Interviewer: How does an antibody grip a mostly helical surface where greasy side chains lie beside charged ones? It has to cover the former without leaving the latter buried and unpaired. That is the problem on Immunity protein 8 from Flavobacteriales.

The target sequence is: MSVEQTDKIDFISITPNQKVQLTISDHLEWDENGDHILILQKKLNAYLDFIESGQIPKNYSSAREKGIIISISIKFFPNEFALNFLKEAEKIISSAGYEFSWEYHP

The starting antibody Fv is: VH: EVKLVESGGGLVKPGGSLKLSCAASGFTLSSYVISWVRQTADKRLEWVASIFITGQIRYSGSVKGRFTISRDIARNILYLQMSSLRSEDTAMYYCARLRLFSSNSGHWGQGTLVTVSS VL: DVVVTQTPLSLPVSLGDQASISCRSSEVSPFAALFGGFEWYLQKPGQSPKLLIYKISNRAPGVPDRFSGSGSGTDFTLKISRVEAEDLGVYYCFDALLPPFKFGGGTKLEIK

Designer: Every structure here is a prediction, and every effect on binding is computed from those models rather than measured. H: and L: mark the antibody's heavy and light chains, each numbered sequentially, and residues without a prefix are the target's. Each variant is built on and compared with the best design so far, the template.

Interviewer: What happens with L:F35W/L:P99V?

Designer: It comes out ahead in the prediction and becomes the template. In CDR-L1, tryptophan keeps phenylalanine's hydrophobic contacts with L44, L48, F85, A89 and I92, and its larger ring also reaches Q41. In CDR-L3, proline only grazes S95, whereas valine, whose backbone has a free NH, forms a backbone hydrogen bond to it. Either mutation could be responsible.

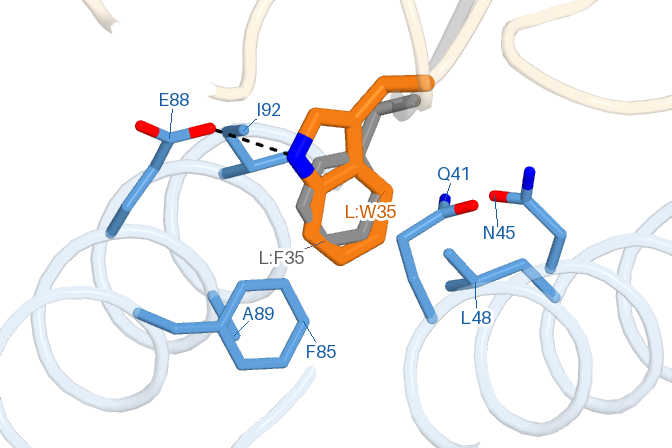
L:F35W among Q41, L48, F85 and I92, with the old side chain gray, the new one orange and target residues blue. In every panel, a dashed line is a polar contact in that particular model; only those that persist from model to model count as bonds in the text.

Interviewer: And H:S31N, in CDR-H1?

Designer: The prediction is level, so the template stays. Serine only brushes E52 and R64, while the longer asparagine hydrogen-bonds to R64. That bond may simply replace one with water.

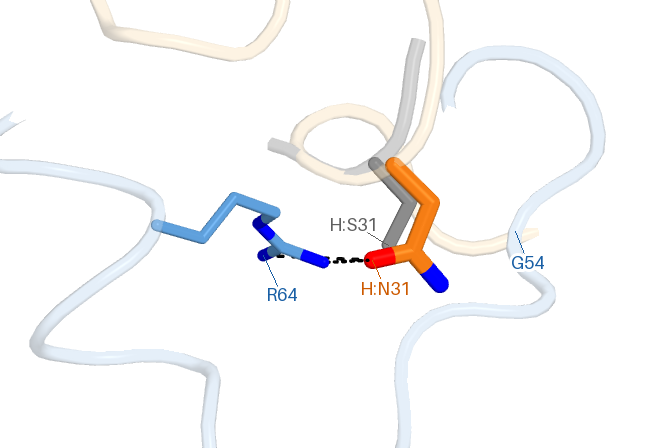
H:S31N beside G54 and R64.

Interviewer: What about L:L97I, in CDR-L3?

Designer: It falls behind in the prediction and is dropped. Both isomers rest against I92, so the contacts don't explain the difference.

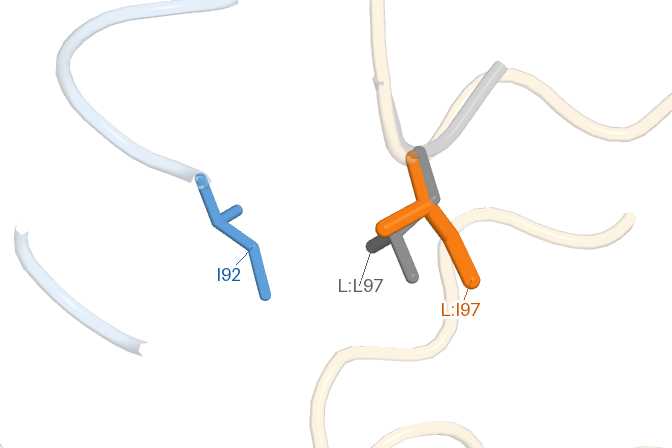
L:L97I next to I92.

Interviewer: How does H:I53V fare in CDR-H2?

Designer: This variant comes out ahead in the prediction and is carried forward. Isoleucine lies against I51, E52 and R64. Valine, a carbon shorter, meets Y98 and makes a backbone hydrogen bond to R64. Nearby, H:Y32 gains contact with G54 and H:V33 with E52, suggesting that less bulk lets the neighboring loop settle too.

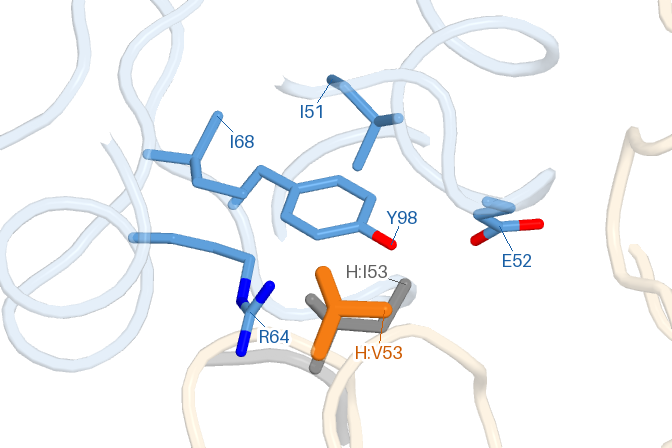
H:I53V with I51, E52, R64 and Y98.

Interviewer: What does H:Y32V/L:L97V do?

Designer: The prediction puts it behind the template. The CDR-H1 tyrosine covers S53 and G54, but valine merely skims E52, and the backbone bond from H:V53 to R64 disappears. L:V97 still touches I92, as leucine does. Losing the ring is a plausible cause, though the light-chain mutation may also cost something.

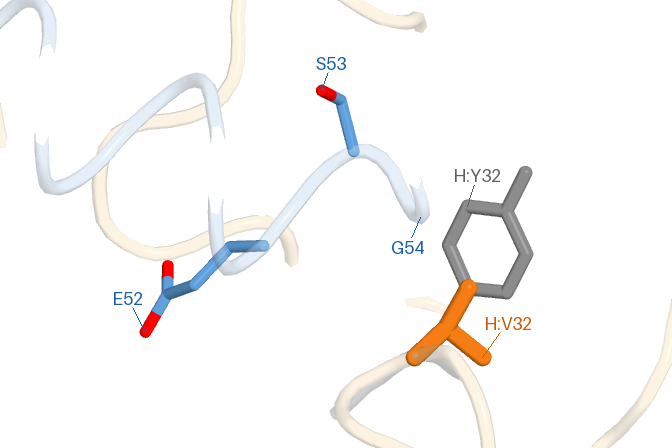
H:Y32V near E52, S53 and G54.

Interviewer: And H:V53D/L:F31Y?

Designer: That pair lands far behind in the prediction. Aspartate forms a salt bridge with R64 but gives up valine's backbone bond and its contact with Y98, while H:Y32 and H:V33 lose their packing. In CDR-L1, tyrosine retains phenylalanine's contacts with I37, F85 and E88 but loses F81. Both mutations put polar groups near hydrophobic surface, where shedding water may be costly.

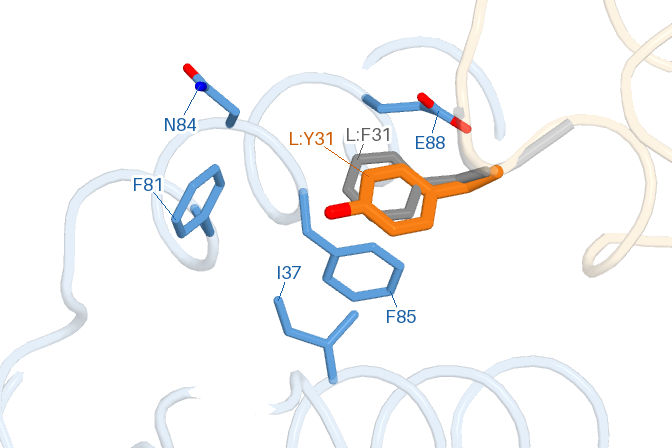
L:F31Y among I37, F81, F85 and E88.

Interviewer: What about H:T54Y?

Designer: It comes out far behind in the prediction. Threonine sits against G67, I68 and Y98. Tyrosine keeps I68, reaches I51, I56 and R64, and hydrogen-bonds to the I56 backbone. However, its neighbor H:V53 loses both the R64 bond and the Y98 contact, so the ring seems to gain its contacts by disturbing the loop's fit.

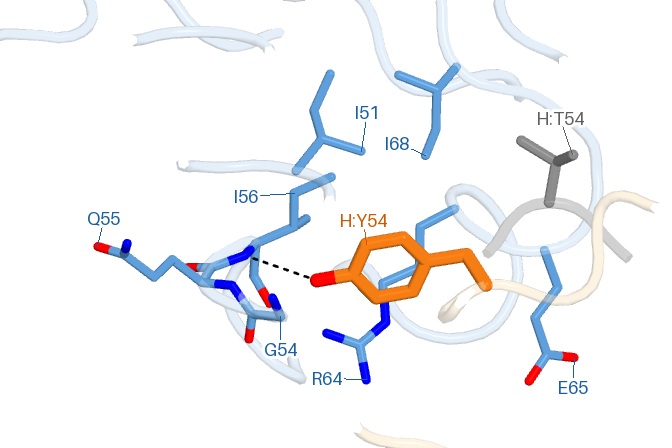
H:T54Y with I51, I56, R64 and I68.

Interviewer: What happens with L:G37L, in CDR-L1?

Designer: It moves far ahead in the prediction and becomes the template. Neither glycine nor leucine makes a consistent contact with the target, so the contacts offer no explanation. Leucine might restrict a flexible backbone or fill space within the antibody, supporting the loop that carries L:W35, but that is conjecture.

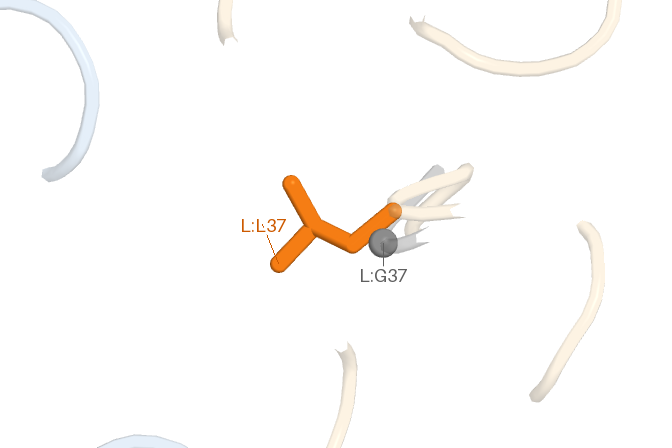
L:G37L, with no target residue close enough to be drawn.

Interviewer: And H:Q56N, in CDR-H2?

Designer: It ties in the prediction, and glutamine stays. Both amides lie against G97. The shorter asparagine adds a hydrogen bond to that residue's backbone, with no evident benefit.

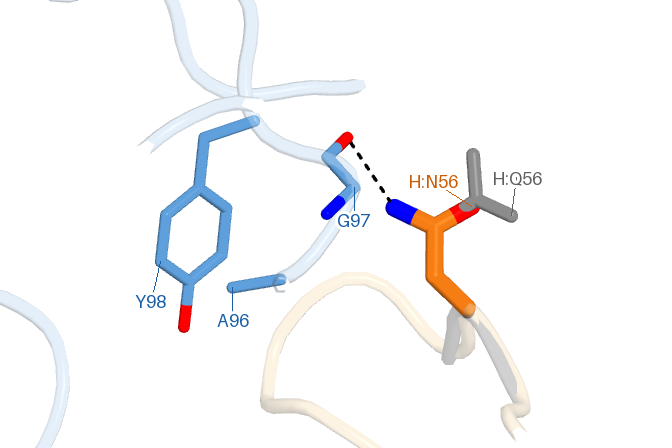
H:Q56N beside A96, G97 and Y98.

Interviewer: How about H:S30A?

Designer: The prediction is essentially unchanged, so the template keeps serine. Its hydroxyl hydrogen-bonds to R64, which alanine hardly reaches. This CDR-H1 bond therefore looks dispensable.

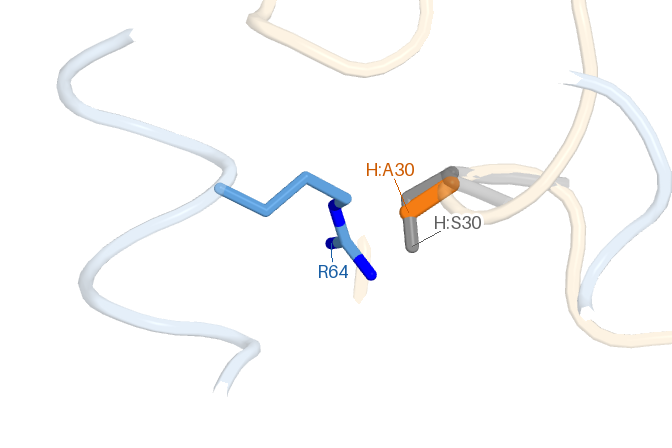
H:S30A next to R64.

Interviewer: What does H:V33K do in the same loop?

Designer: It drops far behind in the prediction. Valine fits against E52, whereas lysine scarcely meets it and forms no salt bridge despite the opposite charge. The backbone bond between H:S31 and G54 goes, as does the bond from H:R58 to S95. A long, charged side chain probably fits poorly here.

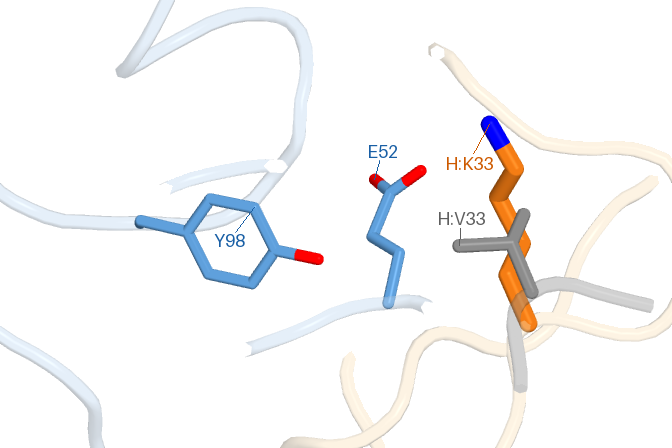
H:V33K with E52 and Y98.

Interviewer: And H:Y32L/L:V99L?

Designer: In the prediction, this variant is far behind. H:L32 still touches S53 but lacks tyrosine's hydrogen bond to that backbone and its contact with G54. L:L99 leans on S95 without valine's backbone bond. Bonds from H:R58 to S94 and H:S102 to D49 also vanish, and I can't divide the blame between the mutations.

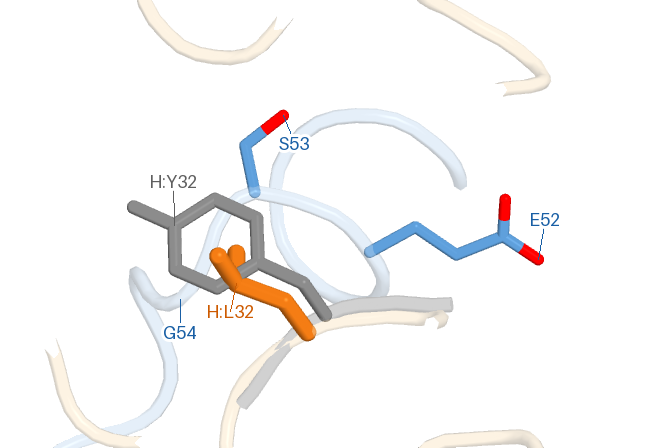
H:Y32L near E52, S53 and G54.

Interviewer: How does H:V53W fare?

Designer: The prediction places it far behind. Tryptophan keeps contact with R64 and Y98, spreads across I51, I56, A63 and I68, and hydrogen-bonds to Y98. Yet valine's backbone bond to R64 is gone, and H:S31 and H:Y32 lose contacts along S53 and G54. The bulk may be prying CDR-H1 away.

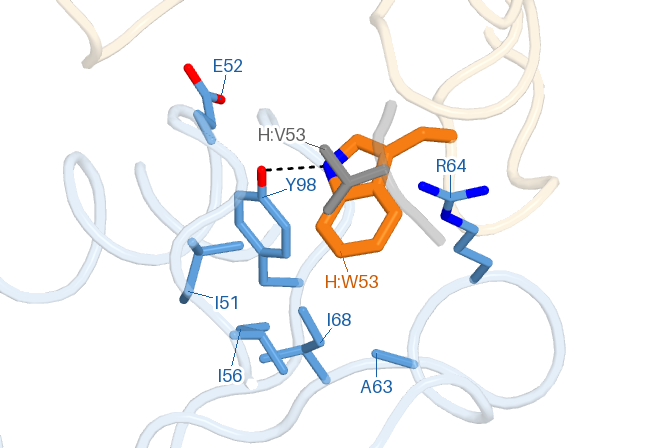
H:V53W among I51, I56, A63, R64, I68 and Y98.

Interviewer: What about H:Y32F/H:S103D?

Designer: It draws level in the prediction, and neither mutation is kept. Phenylalanine loses tyrosine's hydrogen bond but still covers S53 and G54. In CDR-H3, aspartate gives up serine's bonds to D49 and Q55 and only grazes S53. Unless the mutations offset each other, the ring of H:Y32 appears to matter more than its hydroxyl.

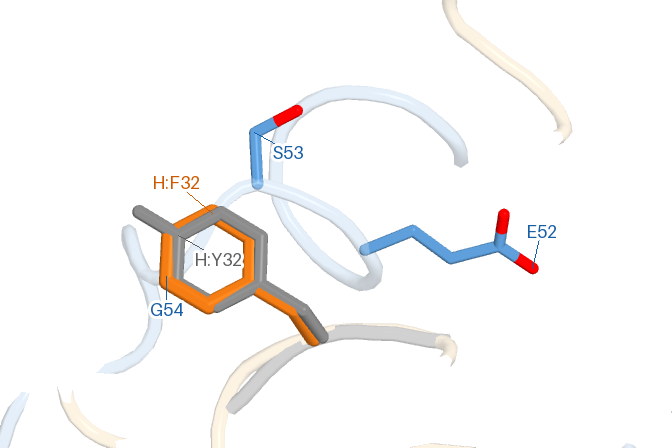
H:Y32F beside E52, S53 and G54.

Interviewer: And H:S31D/H:V53I?

Designer: Together they come out far behind in the prediction. Aspartate trades serine's backbone bond with G54 for a salt bridge to R64. Isoleucine touches I51 and Y98 but loses valine's backbone bond to R64, and H:Y32 and H:V33 lose their packing. The earlier comparison with valine makes isoleucine a suspect, though aspartate may contribute.

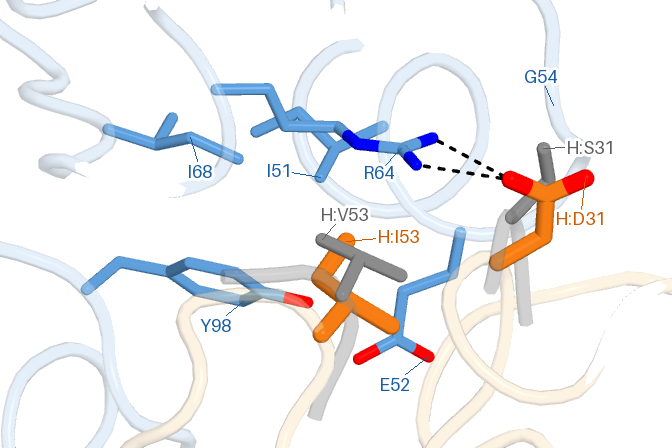
H:V53I and H:S31D with I51, G54, R64 and Y98.

Interviewer: What happens with H:F101Y, in CDR-H3?

Designer: It is neither ahead nor behind in the prediction, so phenylalanine stays. Both rings lie across L48, D49 and E52, and this partly polar patch apparently tolerates the hydroxyl.

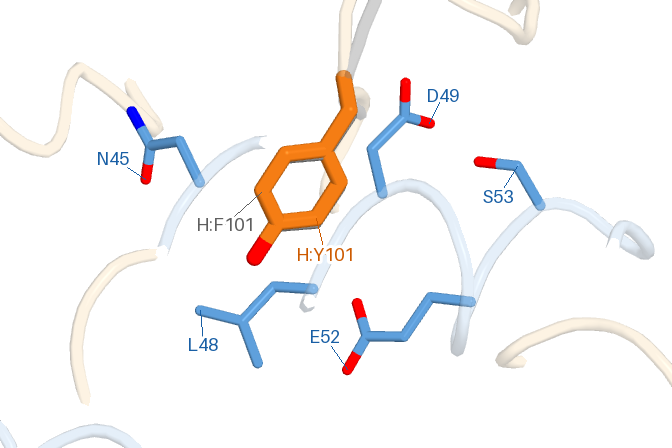
H:F101Y against L48, D49 and E52.

Interviewer: Which design is best overall?

Designer: The one carrying H:I53V/L:F35W/L:G37L/L:P99V. It comes out far ahead of the start in the prediction, with a confidently modelled interface.

Its sequence is: VH: EVKLVESGGGLVKPGGSLKLSCAASGFTLSSYVISWVRQTADKRLEWVASIFVTGQIRYSGSVKGRFTISRDIARNILYLQMSSLRSEDTAMYYCARLRLFSSNSGHWGQGTLVTVSS VL: DVVVTQTPLSLPVSLGDQASISCRSSEVSPFAALWGLFEWYLQKPGQSPKLLIYKISNRAPGVPDRFSGSGSGTDFTLKISRVEAEDLGVYYCFDALLVPFKFGGGTKLEIK

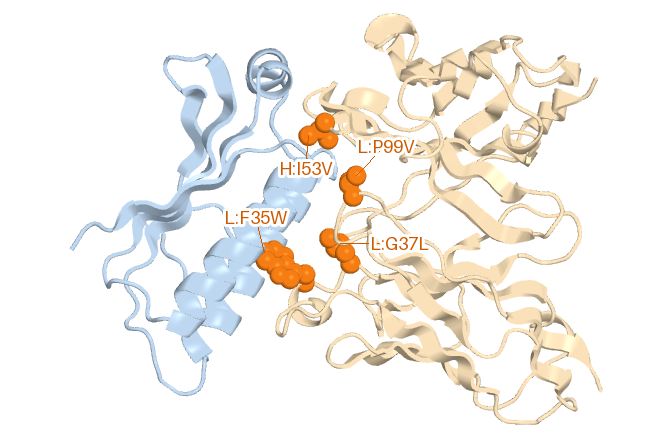
The whole final complex, with the target pale blue, the binder pale orange and side chains that differ from the start as orange spheres.

Interviewer: So what does this target want from a binder?

Designer: The predictions favor large hydrophobic side chains on its greasy helical surface: L:W35 among L44, L48, F85 and I92, L:F31 against I37 and F81, and L:L97 and L:L98 on I92. They also favor leucine over glycine at L:37, outside direct contact. Around the acidic D49 and E52, the preferred model has an aromatic ring at H:101, a salt bridge from H:R99 and a hydrogen bond from H:S102.

Elsewhere on the heavy chain, they favor compact, uncharged residues at H:33, H:53 and H:54, and probably an aromatic ring at H:32. Backbone hydrogen bonds from H:S31 to G54, H:V53 to R64 and L:V99 to S95 look worth preserving. They disfavor bulk at H:53 or H:54, lysine at H:33, and variants that gain a salt bridge to R64 while losing the close fit around it.